Interviewer: The target is a DUF2513 domain-containing protein from Pseudomonas: MKRDKELALRMLQVVQENADTEGMDLAHLRGALPGRHGVWTAEMIYHLGLLVEAGYLSKKAATDIDPTTVQLTWAGHDLIEQLMK

The starting binder is an antibody Fv: VH: DVQLQESGPSLVKPSQTLSLTCSVTGDSNTKKLRSWIRKFPGNRLEYMGFVFGAEDTNYNPSLKSRISITRDTSKNQYYLDLNSVTTEDTATYYCANGNLRYWGQGTLVTVSA VL: DIVLTQSPATLSVTPGNSVSLSCRASQSIDVYLHWYQQKSHESPRLLIKYAHRLMSGIPSRFSGSGSGTDFTLSINSVETEDFGMYFCQQSLNMPYTFGGGTKLEIK

Co-folded model of the target and the binder:
């Protein structure tokens, strides 16, 4: 798959606008992206993985009592600014 | 603290458009995901939809093309328009944040001839 | 849409006794189930998030359990301010959906 900078920017902006101090759960993130809710496309999974691996999002894995959450990192904020130039 | 407040008419005639405003204070982020929910007589709650950013929306399919949720980021306000109302649209309307933690007080809208 | 079925519809209790309220989902929603209280003439109040997490400022007599399809809200030693409506809500899929509610009333 190829990188889609628009999708990556959209994901980062959704987290920037909606996460609180505890981050944003993945179901809530999915609901704020286009398409059928509850369905993560391969393209979305790929881009989320790139952003987490590169350190633009931090991911806290689910536990028995908590959902998986993501949070925007300092580098993620910088990437948003860069992509919006 | 985040506060949300609904305003608008309490009475709307059938076939007209129901229009409500939500005013947000205590949160300077005017692009957050903001929701509308309604409660029918008999205690049934229905999630109506949200607006995110400037123009991104997601609507409950049960409302189809009748619903429009918009916002004015300069006023930290967002709006509900529900077209072609019937008496079945009589409900208490709430605005809320995206994770439904903060709710407005609610406003009763009666649809009656 | 994910259907949430709450039971019983009405639960009568003498203050000081303990109760449990049920919410059942039509498909697995993992822990994406939240509990609300709504008293007369008030907006809904979030009690429990993600099935188990008690919200700040909510009395410890409230607790939640379950995952997947079967969820329970428990109130130990019901107090008079606890009477009202209780709703479950799922946040796994849009549209979010609510259960039909359980009315908790004085016996």
């Amino acid at each position: 798959m190829k990188r889609d900078k628009e999708l990556a920017l959209r994901m980062l902006q959704v987290v920037q606008e909606n996460a609180d101090t505890e981050g944003m759960d993945l179901a809530h993130l999915r609901g704020a992206l286009p398409g059928r809710h509850g369905v993560w496309t391969a393209e979305m999974i790929y881009h989320l993985g790139l952003l987490v691996e590169a350190g633009y999002l931090s991911k806290k894995a689910a536990t028995d009592i908590d959902p998986t959450t993501v949070q925007l990192t300092w580098a993620g904020h910088d990437l948003i600014e860069q992509l919006m130039k | 603290d985040v506060q949300l407040q609904e305003s608008g008419p309490s009475l709307v005639k059938p076939s007209q458009t129901l229009s409500l405003t939500c005013s947000v204070t205590g949160d300077s982020n005017t692009k957050k995901l903001r929701s509308w929910i309604r409660k029918f007589p008999g205690n049934r709650l229905e999630y109506m939809g949200f607006v995110f950013g400037a123009e991104d929306t997601n609507y409950n399919p049960s409302l189809k093309s009748r619903i429009s949720i918009t916002r004015d980021t300069s006023k930290n306000q967002y709006y509900l328009d529900l077209n072609s109302v019937t008496t079945e649209d009589t409900a208490t309307y709430y605005c809320a944040n995206g994770n439904l933690r903060y709710w407005g007080q609610g406003t009763l809208v009666t649809v009656s001839a | 849409d994910i259907v949430l079925t709450q039971s019983p519809a009405t639960l009568s209790v003498t203050p000081g006794n303990s109760v449990s309220l049920s919410c059942r989902a039509s498909q697995s929603i993992d822990v994406y189930l939240h509990w609300y209280q709504q008293k007369s003439h008030e907006s809904p109040r979030l009690l429990i998030k993600y099935a188990h997490r008690l919200m700040s400022g909510i009395p410890s007599r409230f607790s939640g359990s379950g995952s997947g399809t079967d969820f329970t809200l428990s109130i130990n030693s019901v107090e008079t301010e606890d009477f009202g409506m209780y709703f479950c809500q799922q946040s796994l899929n849009m549209p979010y959906t609510f259960g039909g509610g359980t009315k908790l009333e004085i016996k």

Where do they meet?

Designer: On a surface of helices and loops. The heavy chain covers target R10, V14, E17, N18, G31 and H37. The light chain also reaches H37, along with E22, D25, A27 and the loop from I65 to P67. Numbering is sequential along each chain, with no antibody scheme. Every structure and binding outcome here is a computed prediction, not a measurement.

Interviewer: Taking the starting design as the baseline, what does heavy N58->F do?

Designer: It is favored by the calculation. In CDR-H2, the asparagine touches and hydrogen-bonds to target H37. Phenylalanine gives up the bond but keeps the contact, and heavy L33 gains one with target A32. An aromatic ring against the histidine may be worth more than the polar link. This mutant becomes the baseline.

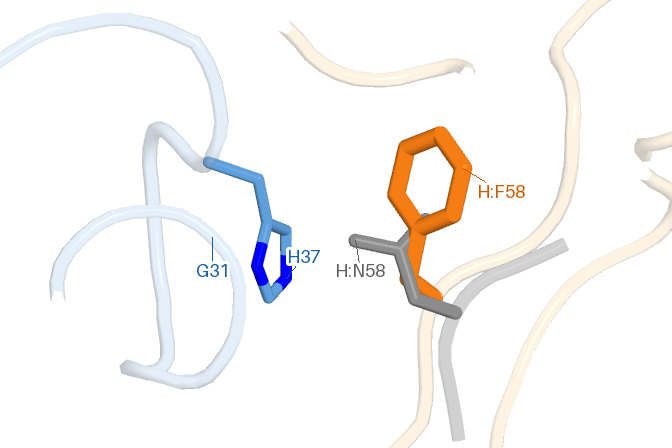
Heavy N58->F near target G31 and H37, with the old side chain gray, the new one orange and target residues blue. In every panel, a dashed line is a polar contact in that particular model; the discussion ignores those that don't recur across predictions.

Interviewer: And heavy G53->L, in the same loop?

Designer: Predicted affinity is higher. The glycine has no consistent contact with the target, whereas leucine rests against target R10. Arginine has a hydrocarbon stem beneath its charged tip, so the gain may come from added nonpolar contact. The leucine joins F58 in the baseline.

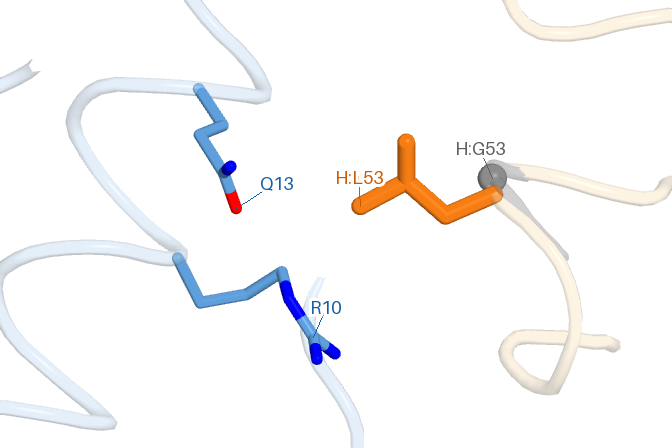
Heavy G53->L with target R10 and Q13.

Interviewer: What about light R53->P?

Designer: It is strongly disfavored by the calculation. This CDR-L2 arginine forms salt bridges with target E22 and D66, and with proline the complex cannot be placed reliably. Proline removes the charge and constrains the backbone, and either could be responsible. The arginine stays.

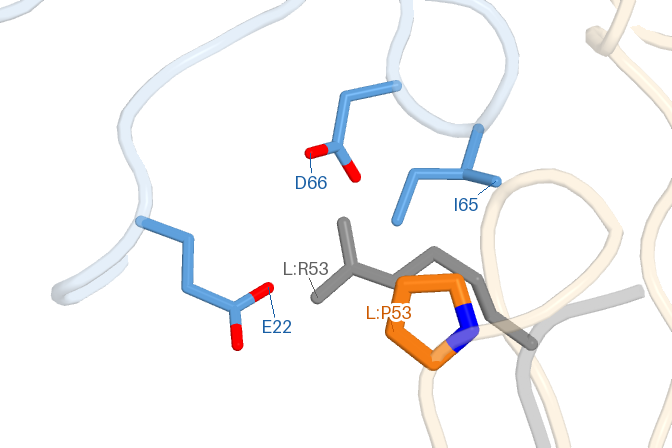
Light R53->P with target E22, I65 and D66.

Interviewer: How does light Y32->W fare?

Designer: It is predicted to destabilize the complex severely. The CDR-L1 tyrosine lies against target D25, A27 and P67. The tryptophan mutant yields no trustworthy arrangement, so I can only suggest that this spot needs a close fit and the larger ring system does not provide one.

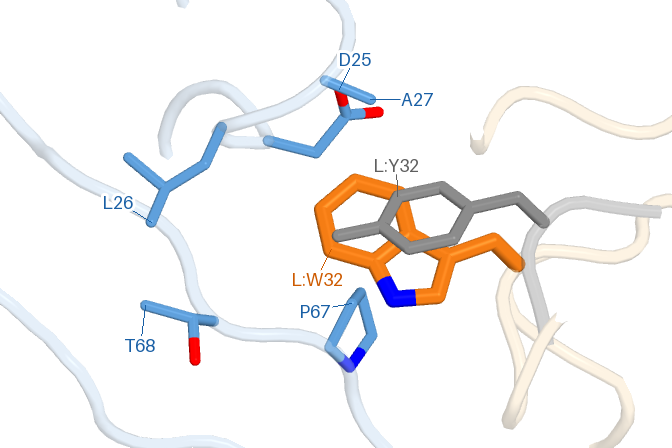
Light Y32->W with target D25, L26, A27, P67 and T68.

Interviewer: What happens with heavy F52->I?

Designer: Predicted affinity is far lower. The CDR-H2 phenylalanine covers V14 and E17 on a target helix, and the mutant's binding position is uncertain. Isoleucine is hydrophobic too, but shorter and branched near the backbone, so it probably cannot replace the broad face of the ring.

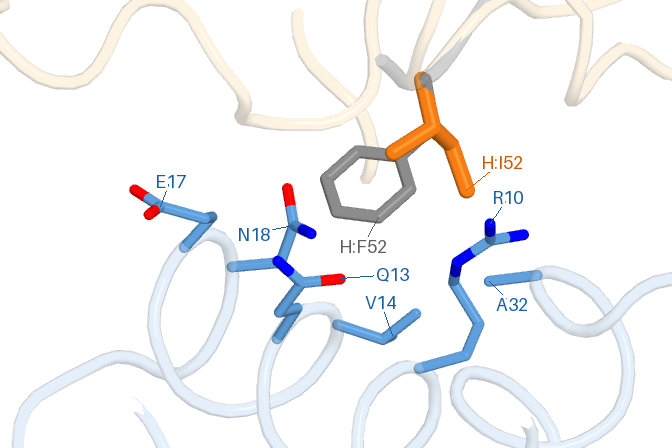
Heavy F52->I, laid onto the earlier design's pose, with target R10, Q13, V14, E17, N18 and A32.

Interviewer: In CDR-H3, what does heavy G98->Y do?

Designer: The calculation favors it. Glycine only grazes target H28, while tyrosine settles against H28 and A32 and hydrogen-bonds to the backbone of both. Heavy N29 loses a bond to the backbone of target E17, but filling the space beside H28 seems to outweigh that. The baseline now carries heavy L53, F58 and Y98.

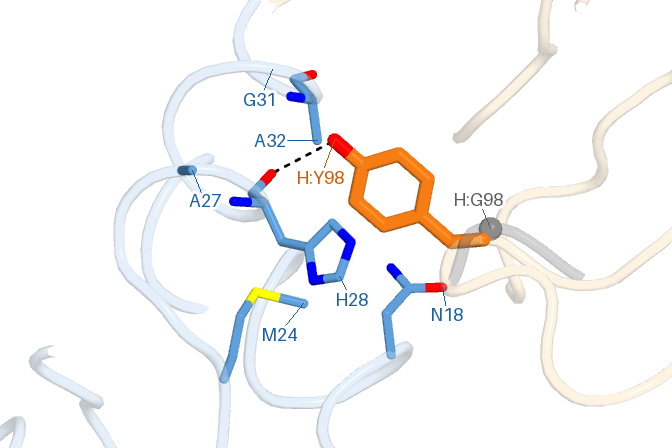
Heavy G98->Y with target N18, M24, A27, H28, G31 and A32.

Interviewer: And heavy Y98->L at that position?

Designer: Predicted affinity is about the same. Leucine cannot make tyrosine's hydrogen bonds, but it still contacts target H28 and A32 and adds N18. Heavy L33, D56 and N99 gain contacts with target A32, R10 and H28 respectively, while light R53 loses its salt bridge to E22. I infer that occupying this space matters more than the hydroxyl. With no clear gain, tyrosine stays.

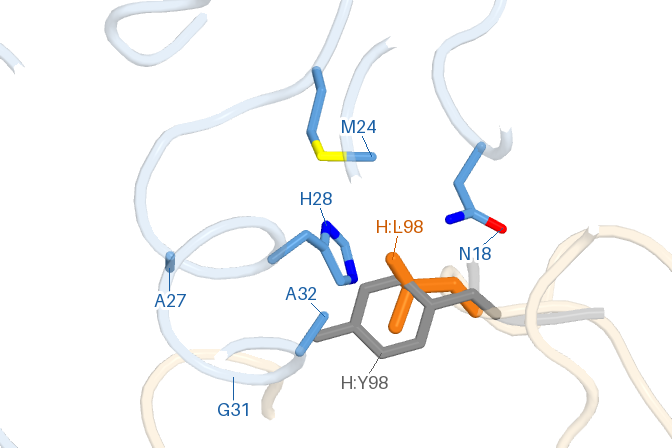
Heavy Y98->L with target N18, M24, A27, H28, G31 and A32.

Interviewer: What comes of heavy F58->I?

Designer: It is predicted to destabilize the complex. Isoleucine loses target H37 and merely brushes the stretch from G31 to P34. Light L92 and N93 also lose their hydrogen bonds to target R30, and new contacts elsewhere with N18, H28 and G31 do not compensate. Hydrophobicity alone seems insufficient here.

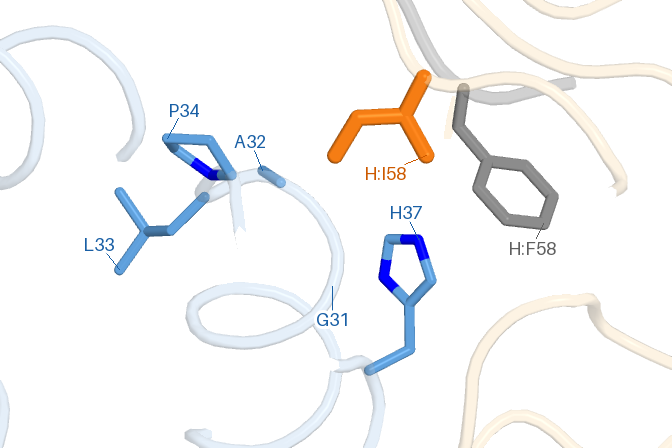
Heavy F58->I with target G31, A32, L33, P34 and H37.

Interviewer: And heavy F58->Y?

Designer: The calculation is essentially indifferent. Tyrosine meets target H37 as phenylalanine does, and its hydroxyl adds no new contact. That fits the idea that the ring is what counts. The baseline keeps phenylalanine.

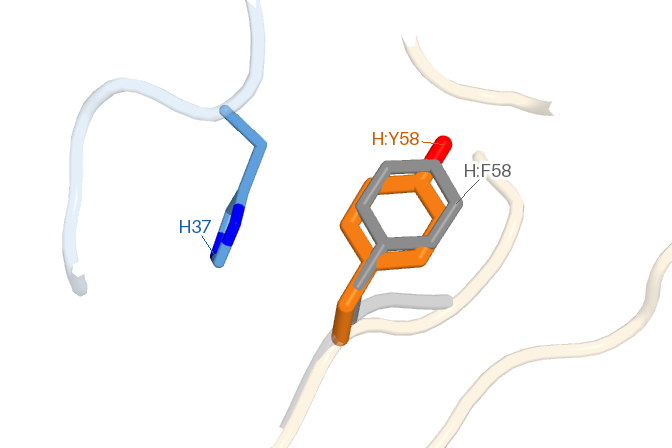
Heavy F58->Y with target H37.

Interviewer: What does heavy N99->K bring?

Designer: Little change in predicted affinity. The CDR-H3 asparagine scarcely reaches target H28. Lysine lies against it, forms a salt bridge with D20 and hydrogen-bonds to the backbone of G23. Light S91 gains contact with H28, while light V31 loses P67. The new polar links may only repay the cost of ordering a flexible side chain and stripping its water. The mutation is not kept.

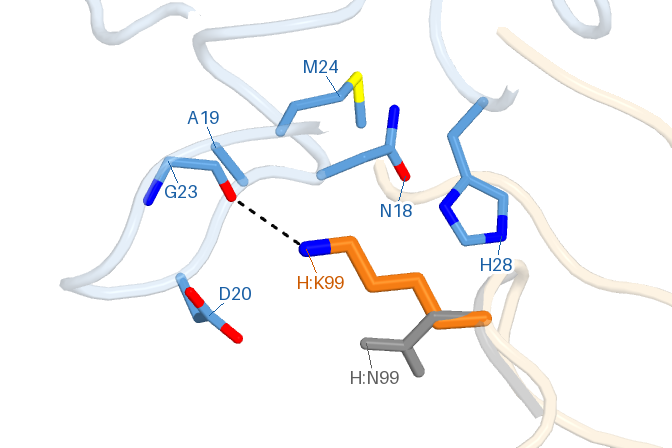
Heavy N99->K with target N18, A19, D20, G23, M24 and H28.

Interviewer: What about light Y50->N?

Designer: Predicted affinity falls sharply. The CDR-L2 tyrosine hydrogen-bonds to target D25 and lies against both D25 and P67. Asparagine keeps the bond and the P67 contact, but no longer covers D25. Heavy Y98 also shifts toward target N18 and M24, losing its backbone bonds and its contact with A32. The ring may help seat the whole interface, which the hydrogen bond alone apparently cannot do.

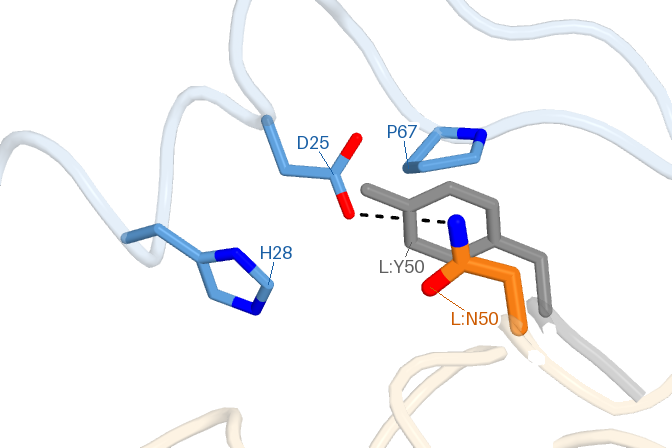
Light Y50->N with target D25, H28 and P67.

Interviewer: And light S91->M, in CDR-L3?

Designer: That mutant is disfavored by the calculation. Serine sits at the fringe of target A27 and H28. Methionine makes fuller contact with H28, but light V31 loses P67. The same loss accompanies the neutral heavy N99->K, so the contacts do not really explain this result. Serine remains.

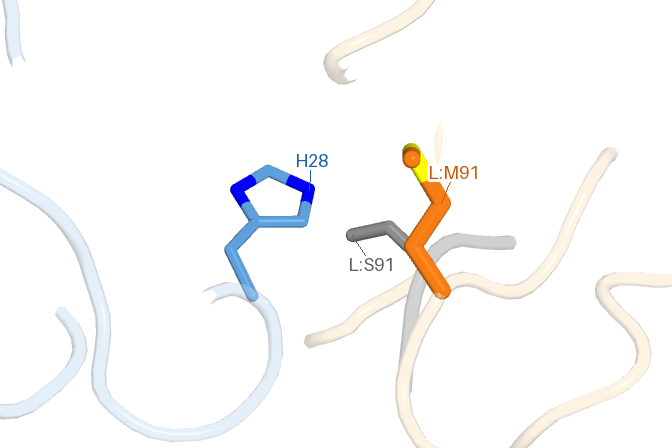
Light S91->M with target H28.

Interviewer: How does light Y32->E turn out?

Designer: It is predicted to destabilize the complex greatly. Glutamate abandons tyrosine's contacts with target D25 and P67 and only skims A27. Heavy Y98 again moves toward N18 and M24, losing its backbone bonds and the A32 contact. A negative charge near D25 may be repelled, but since tryptophan is also disfavored, the shared explanation is probably the loss of tyrosine's particular fit.

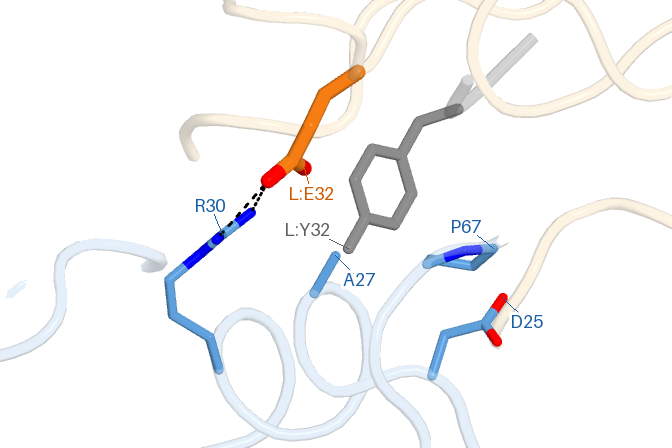
Light Y32->E with target D25, A27, R30 and P67.

Interviewer: What does the framework mutation light K49->R do?

Designer: Predicted affinity hardly moves. Lysine already forms a salt bridge with target E22, and arginine keeps it while adding D20. Either positive side chain appears adequate, and as with heavy K99, reaching D20 brings no clear benefit. The baseline is unchanged.

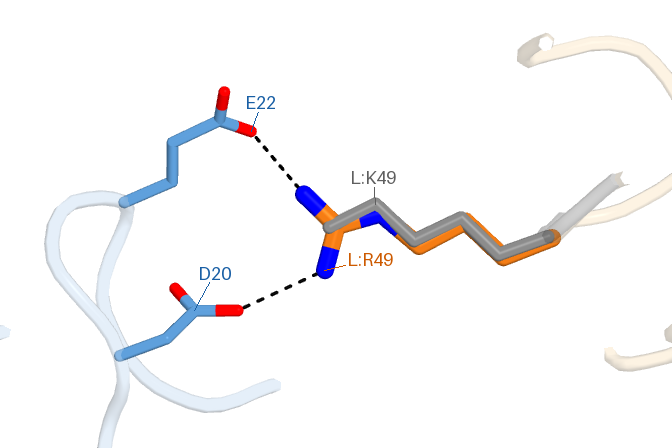
Light K49->R with target D20 and E22.

Interviewer: And heavy F58->N, which restores the starting residue?

Designer: Predicted affinity is lower. In this background, asparagine hydrogen-bonds to the backbone of target G31 and leaves H37. Heavy Y98 gains contact with target M24 and light Y96 with H28, without making up the difference. This again suggests that an aromatic ring suits H37, and phenylalanine stays.

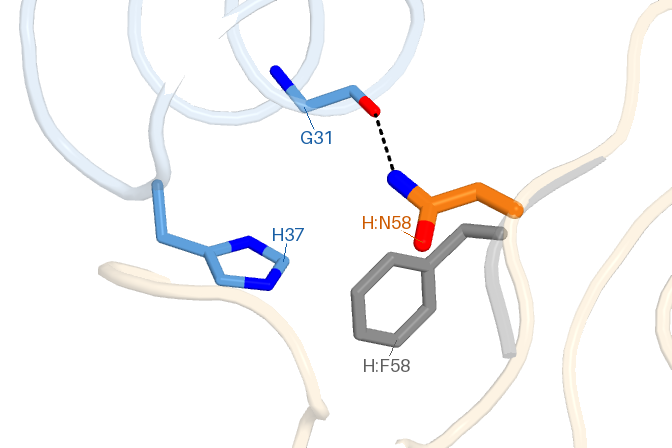
Heavy F58->N with target G31 and H37.

Interviewer: What about heavy D56->Q?

Designer: The calculation disfavors it heavily. The CDR-H2 aspartate forms a salt bridge with target R10, and with glutamine no dependable model of the complex emerges. Glutamine is neutral and longer, so the lost charge pair is a likely cause, though shape could contribute.

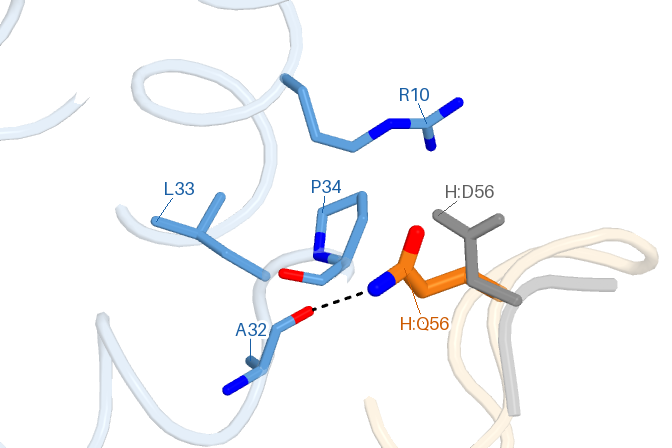
Heavy D56->Q with target R10, A32, L33 and P34.

Interviewer: Which design comes out best overall?

Designer: The one with heavy G53->L/N58->F/G98->Y and the original light chain. Its predicted affinity is far higher than the starting design's, and its interface is modelled with confidence. In that model, heavy L53 lies against target Q13 rather than R10, and light R53 bridges only to E22.

Its sequence is: VH: DVQLQESGPSLVKPSQTLSLTCSVTGDSNTKKLRSWIRKFPGNRLEYMGFVFLAEDTFYNPSLKSRISITRDTSKNQYYLDLNSVTTEDTATYYCANYNLRYWGQGTLVTVSA VL: DIVLTQSPATLSVTPGNSVSLSCRASQSIDVYLHWYQQKSHESPRLLIKYAHRLMSGIPSRFSGSGSGTDFTLSINSVETEDFGMYFCQQSLNMPYTFGGGTKLEIK

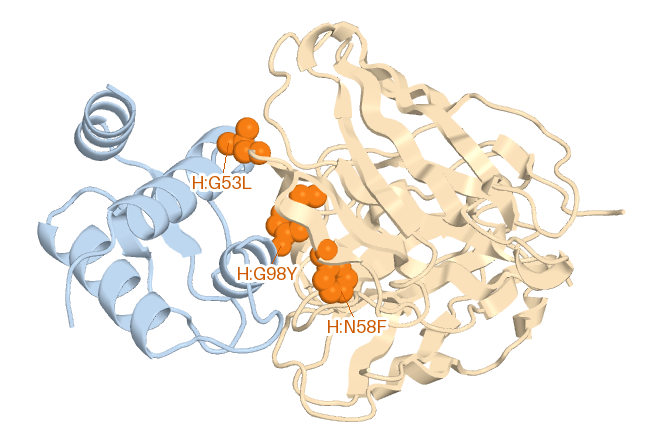
The whole final complex, with the target pale blue, the binder pale orange and the side chains that differ from the start as orange spheres.

Interviewer: So what does this target want from a binder?

Designer: The predictions favor well-fitted aromatic rings: heavy F52 over target Q13, V14 and E17, phenylalanine or tyrosine at heavy 58 against H37, and light Y32 and Y50 around D25 and P67. They also favor keeping heavy D56 opposite target R10, and light R53 opposite E22. In place of the glycines, they prefer leucine at heavy 53, near target R10 and Q13, and tyrosine or leucine at heavy 98, against H28 and A32.

They argue against trading the rings at heavy 52 and 58 or light 32 and 50 for smaller side chains, enlarging light 32 to tryptophan, putting methionine at light 91 or proline at light 53, and neutralizing heavy 56. Extra salt bridges to target D20 bring no clear predicted gain. The modelled improvements come from adding ring or nonpolar contact while those anchors stay in place.